Engineer: The target is a pyridoxamine 5'-phosphate oxidase N-terminal domain-containing protein from Corynebacterium: MATLTDPMKEMISQQLPFLATVTDAKTLRPNLGPKRSLRVWDDHTLVYNENTGRQHYENLREGSLAAVAVVDWAELDGYRFIGPAEIHRTGPVWDACLAYAEAHGYAPPKAGVLIHVQQIYTLMIGAHAGELIDSDDPDYRV

The starting design is an 80-residue minibinder: SPLATEEQVQEAIEFIEDLMSDEELTPDAREMLQFFKGMVESGEMTPLQIAFMRYIIRMLMGNANDDDAAALAAAADDDH

In silico complex, binder last:
């Protein structure tokens, strides 16, 4: 499990995140799009409100990993977070997603989705673009 | 850094519109591409920001590779 650093959490709070999922193992067709509700759950976990129950939801139910990208367009910096999803339609995660929707004046979601971050990659410009971050390495924990 | 020329902006728009012509494009993917098209149409992007955006789009759509990363690195060096 990878650790979200403070700069990562700040960027997630300020930028529009994008989610990518794939269909079955045979076709591996991507689905991708913005997820305005995506936010930090804890130091290792992201959460979003699943409002449509369509392609992302079906892909995740069938075992797709989730890939989340956030980009700072002014600084040409960013991160890609990768991990398995956990779908909640009752319980504390669901209750939190329902409260989030109410606080923003949105309709109730169809599910709350946790993303357990396992790998973090850079999206920075330069020779290190796309490299794996070891967020447990002291050189990367700043 | 100077902003992208009208020609560079138009090339970026055409790149995005070509991707949007896919009849199998999901509503989610269309929304993402519309977001990026709006960014380009703002006229406030540099050529380097546009190159980065194209890399990000390709990476998110599963088309990015080592050559794309190398091209972006080379573009960053030329911008200096």
């Amino acid at each position: 499990m990878a650790t979200l650093t403070d700069p990562m959490k700040e960027m997630i709070s300020q930028q529009l995140p994008f989610l990518a999922t794939v269909t079955d193992a045979k076709t591996l067709r991507p689905n991708l799009g913005p997820k305005r509700s995506l936010r930090v759950w804890d130091d290792h976990t992201l959460v979003y409100n699943e409002n449509t129950g369509r392609q992302h939801y079906e892909n995740l139910r069938e075992g797709s990993l989730a890939a989340v990208a956030v980009v700072d367009w002014a600084e040409l910096d960013g991160y890609r977070f990768i991990g398995p999803a956990e779908i909640h339609r009752t319980g504390p995660v669901w209750d939190a997603c329902l409260a989030y929707a109410e606080a923003h004046g949105y309709a109730p979601p169809k599910a709350g989705v946790l993303i357990h971050v396992q790998q973090i990659y850079t999206l920075m410009i330069g020779a290190h673009a796309g490299e794996l971050i070891d967020s447990d390495d002291p050189d990367y924990r700043v | 850094s100077p902003l992208a020329t009208e020609e560079q902006v138009q090339e970026a728009i055409e790149f995005i519109e070509d991707l949007m012509s896919d009849e199998e494009l999901t509503p989610d993917a269309r929304e993402m591409l519309q977001f990026f098209k709006g960014m380009v149409e703002s006229g406030e992007m540099t050529p380097l920001q546009i190159a980065f955006m194209r890399y990000i789009i390709r990476m998110l759509m599963g088309n990015a590779n080592d050559d794309d990363a190398a091209a972006l690195a080379a573009a960053a060096d030329d911008d200096h």

What is the site like?

Analyst: The target offers hydrophobic strand residues, including F18, L32, V71 and L76, bordered by loop residues such as R29, W73, L123 and I125. The binder meets them mainly with helices 2 and 3. All structures and binding effects here are computed predictions, not experimental observations.

Engineer: The first candidate makes F35A and L60F. Binder F35, in helix 2, touches target L16 and F18, and L60, in helix 3, touches target F18. What happens?

Analyst: It is predicted to bind worse, and cannot be placed reliably on the target. Removing one ring may leave a gap and adding another may crowd the interface, but their effects cannot be separated.

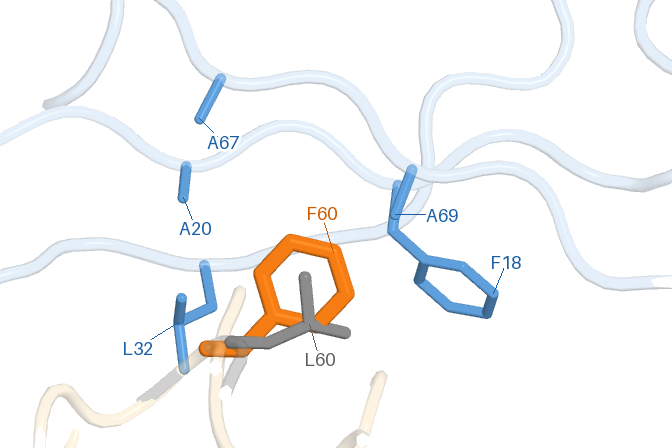
Binder edit L60F near target F18, L32 and A69, with the old side chain gray, the new one orange and target residues blue. These views use one predicted model apiece and draw its polar contacts as dashes; the text follows the consensus of the predictions, so the two can differ.

Engineer: What about F52Y? This helix 3 ring lies against target V71, W73, L76 and L123.

Analyst: The candidate is predicted to bind more tightly and becomes the template, the best design so far, on which further edits are made. Tyrosine touches target V71, W73, L76 and I125 and hydrogen-bonds to the backbone of L123, while binder Y55 gains target A129. The hydroxyl probably adds a polar anchor without sacrificing the ring's packing.

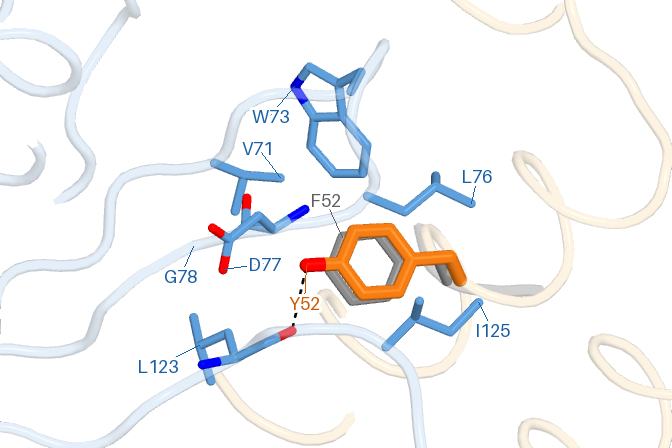
Binder edit F52Y among target V71, W73, L76, L123 and I125.

Engineer: Next come D28T and L48F. Binder D28, in helix 2, hydrogen-bonds to target N31; L48, in helix 3, touches target L76 and I125.

Analyst: This pair comes out far behind in the prediction, with no dependable binding arrangement. A disrupted hydrogen bond or an oversized ring could be responsible.

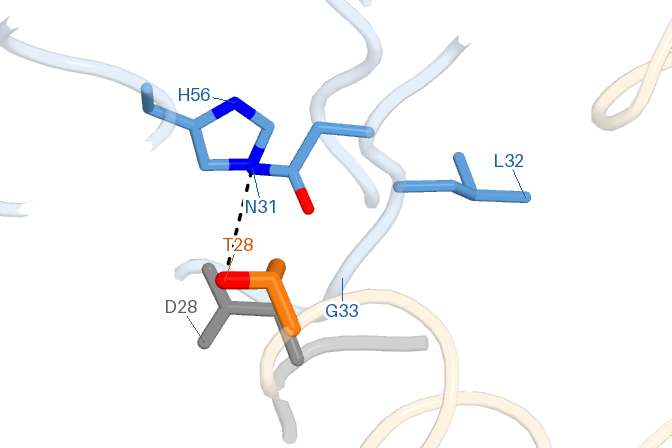
Binder edit D28T near target N31, L32 and H56.

Engineer: And L48D alone, replacing that leucine against target L76 and I125?

Analyst: It is predicted to bind more weakly. Aspartate only grazes target L76 and loses I125. A short, charged side chain probably suits this greasy patch poorly.

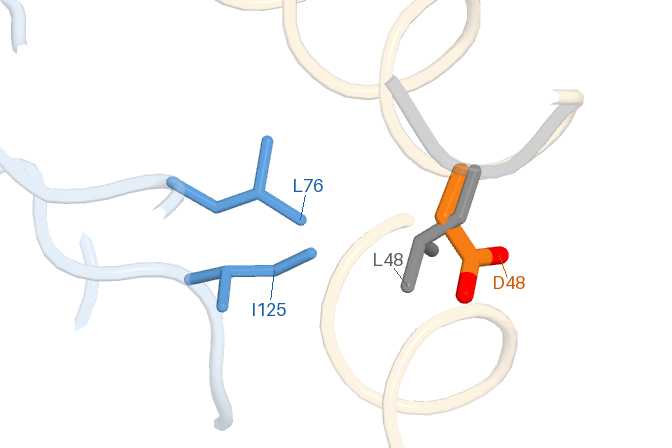
Binder edit L48D beside target L76 and I125.

Engineer: How do D22I and Y55F fare? Binder D22, in a loop, brushes target R29, and Y55, in helix 3, rests on target A129.

Analyst: Together they are predicted to be harmful. Isoleucine makes no lasting contact, while phenylalanine keeps target A129. Losing the acid near an arginine may matter, as may losing the hydroxyl.

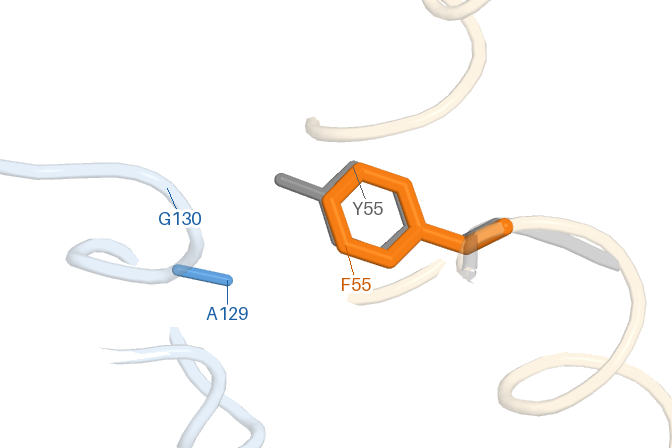
Binder edit Y55F beside target A129 and G130.

Engineer: Take Y52M. The tyrosine contacts target V71, W73, L76 and I125, and bonds to the L123 backbone.

Analyst: The result is expected to be a weaker binder. Methionine touches target W73, L76, L123 and I125, but loses V71 and the hydrogen bond. Binder Y55 also loses target A129, and binder I56 loses target W73, suggesting that the rigid ring helps seat its neighbours.

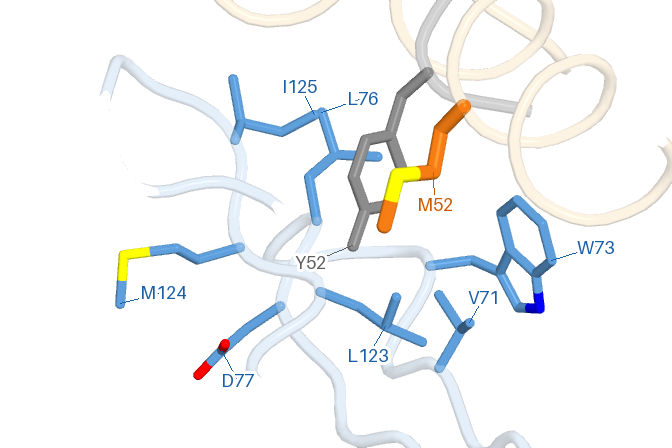
Binder edit Y52M among target V71, W73, L76, L123 and I125.

Engineer: What does M61I do, where helix 3 meets target L32?

Analyst: It is predicted to be harmless but no gain, so the template stays. Isoleucine keeps the contact, and either hydrophobic side chain seems adequate.

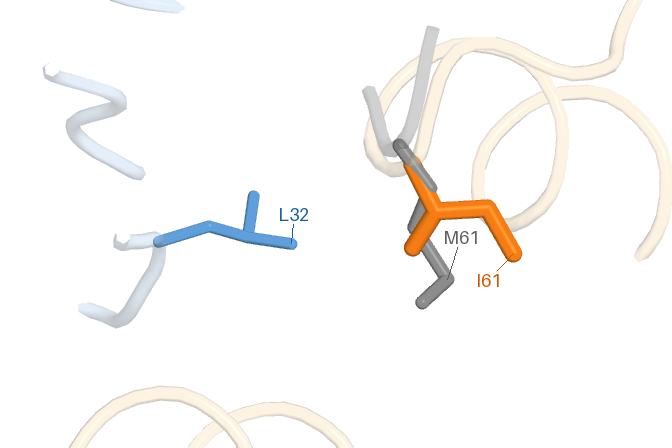
Binder edit M61I beside target L32.

Engineer: And L72I? That helix 4 leucine leans on target I125.

Analyst: Predicted binding is about the same, and the edit is not kept. Isoleucine still meets target I125, and binder A73 picks up target A127, apparently to little effect.

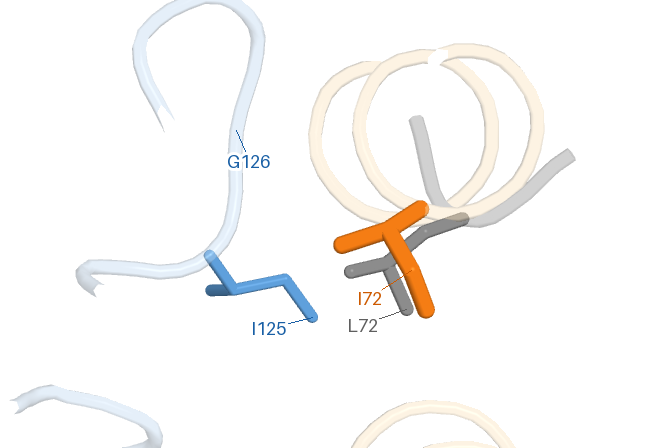
Binder edit L72I near target I125 and G126.

Engineer: Now M39E, in helix 2, where methionine lies against target W73.

Analyst: This candidate is predicted to bind worse. Glutamate holds no stable contact, probably because a carboxylate prefers water to the tryptophan's nonpolar surface.

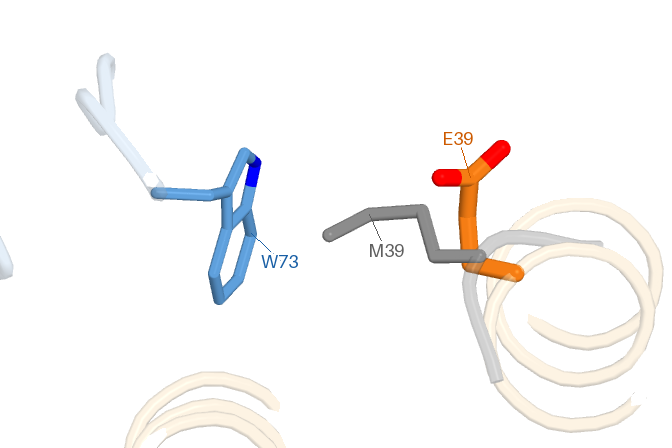
Binder edit M39E beside target W73.

Engineer: What about A29E? This helix 2 alanine forms a backbone-to-backbone hydrogen bond with target L32.

Analyst: It comes out ahead in the prediction and becomes the template. Glutamate keeps that bond, adds side-chain reach against target L32 and forms a salt bridge with target R29. Binder L60 also gains target L32. Here the acid has a positive partner, which likely explains the benefit.

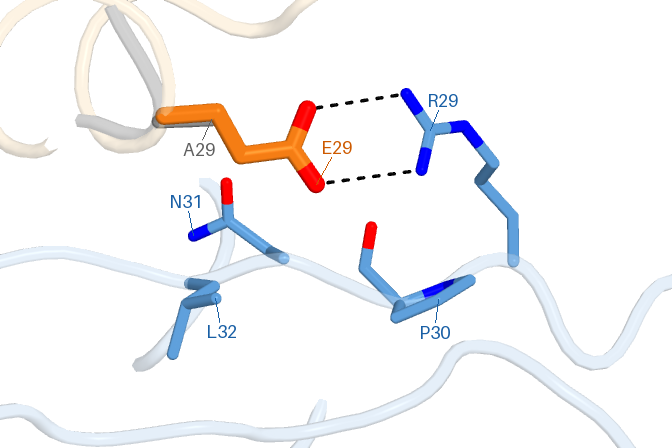
Binder edit A29E near target R29, N31 and L32.

Engineer: Does D79H matter? The aspartate, in helix 4, has no persistent target contact.

Analyst: The prediction is essentially unchanged, as is the template. Histidine does not engage the target either.

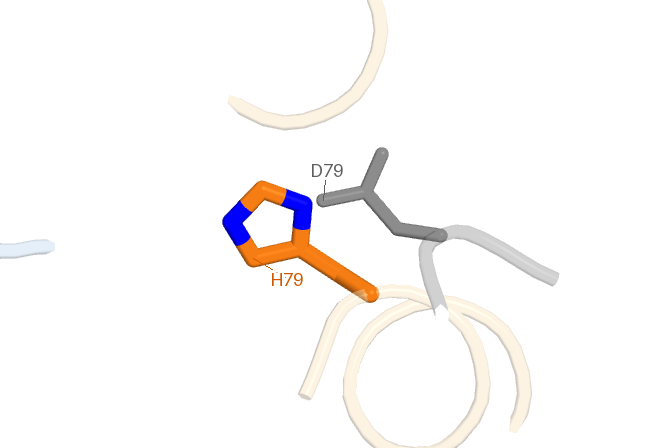
Binder edit D79H, with no target residue close enough to draw.

Engineer: Consider E31D with M39H, both in helix 2. Binder E31 touches target P34, and M39 touches target W73.

Analyst: They are predicted to bind far more weakly. Aspartate retains target P34, but histidine loses W73, and binder I56 loses target V71. The loss at binder position 39 echoes M39E, though the shortened acid may contribute too.

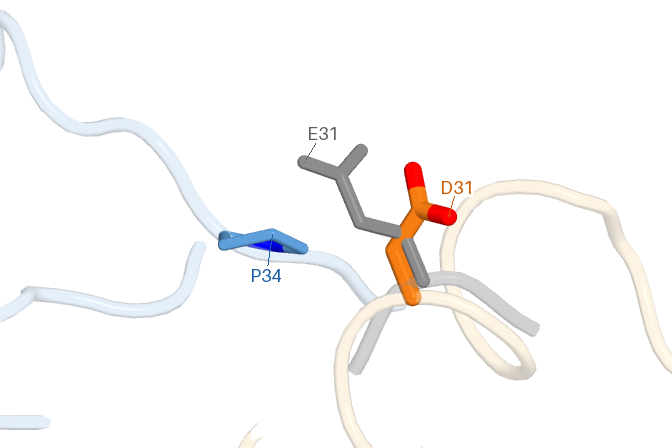
Binder edit E31D beside target P34.

Engineer: How about E24K and L60T? Binder E24, in a loop, has a backbone hydrogen bond with target R29, and L60 now touches target L32.

Analyst: This is expected to be a much weaker binder, and its position on the target is uncertain. Lysine might repel the arginine, and threonine offers less hydrophobic surface, but neither edit is isolated.

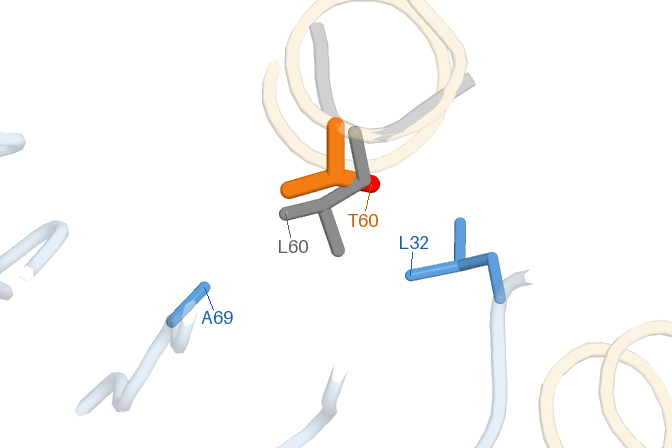
Binder edit L60T near target L32 and A69.

Engineer: And L25A, at a loop leucine that only skims target R29?

Analyst: It makes little difference to predicted binding and is not carried forward. Alanine gives up the contact, which was probably marginal anyway.

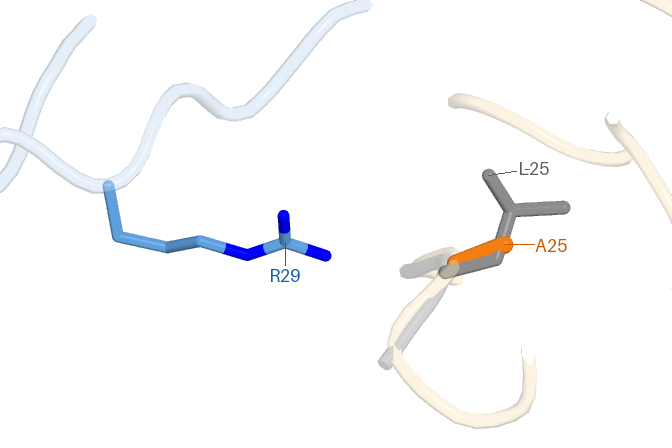
Binder edit L25A near target R29.

Engineer: Then D28N with E29Q. Binder D28 touches and hydrogen-bonds to target N31; E29 has its salt bridge to target R29 and its contacts with L32.

Analyst: The pair is predicted to bind far worse. The amides keep the contacts with target N31 and L32, but the salt bridge disappears, and a new contact between binder E24 and target R29 does not compensate. Negative charge seems valuable here, though each acid's share is unknown.

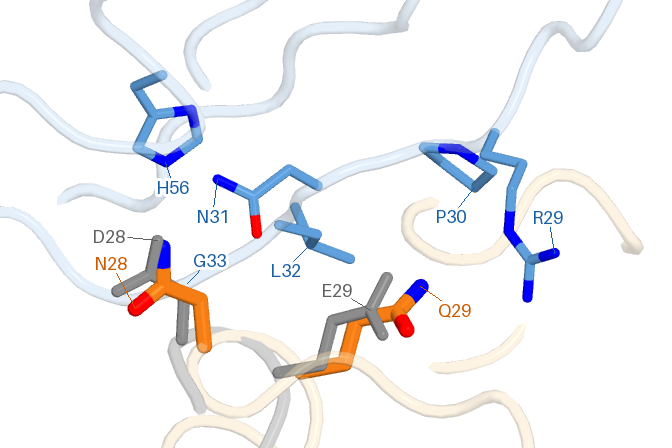
Binder edits D28N and E29Q near target R29, N31, L32 and H56.

Engineer: What of Y55W and I56F in helix 3? Binder Y55 touches target A129, and I56 touches target V71, W73 and L123.

Analyst: The combination is predicted to be helpful and becomes the template. Tryptophan adds target L123, while phenylalanine keeps the old contacts and reaches target F18 and A69. Binder Y52 loses a hydrogen bond to the target's D77 backbone. The larger rings probably fill the hydrophobic surface better, although neither can be credited alone.

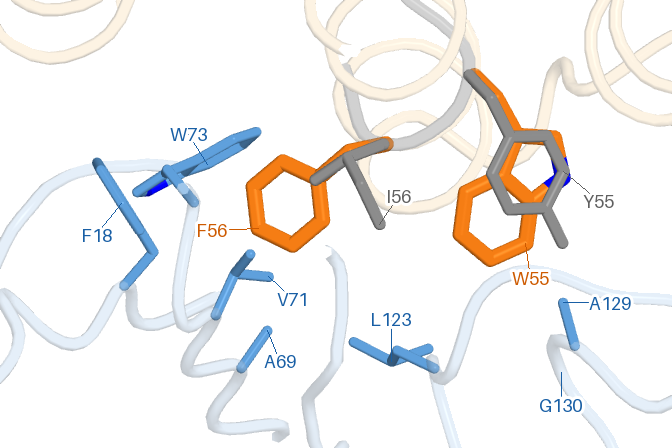
Binder edits I56F and Y55W among target F18, A69, V71, W73, L123 and A129.

Engineer: Which design is best overall?

Analyst: That one, which carries F52Y, A29E, Y55W and I56F. It is predicted to bind far better than the starting design, with a confidently modelled interface. Its sequence is: SPLATEEQVQEAIEFIEDLMSDEELTPDEREMLQFFKGMVESGEMTPLQIAYMRWFIRMLMGNANDDDAAALAAAADDDH

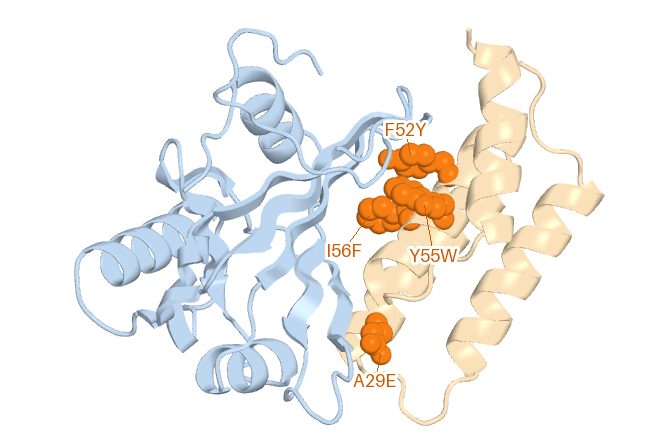
The final complex, with the target pale blue, the binder pale orange and side chains that differ from the start as orange spheres.

Engineer: So what does this target want from a binder?

Analyst: The predictions favor an aromatic core on binder helix 3: tyrosine at 52, hydrogen-bonding to the target's L123 backbone, with tryptophan at 55 and phenylalanine at 56 as a pair. Around it they favor hydrophobic side chains, with binder L48 against target L76 and I125, and binder M39 against target W73. Binder M32, F35 and F36 cover target F18, and binder L60 meets target L32, though none of these is changed alone.

At the polar edge they favor glutamate at binder 29 to pair with target R29, alongside binder D28 bonding to target N31. Binder 61 and 72 accept isoleucine, and 25 and 79 tolerate the changes tried. The predictions argue against acids at binder 39 or 48, replacing the ring at 52 with methionine, and neutralizing 28 and 29 together.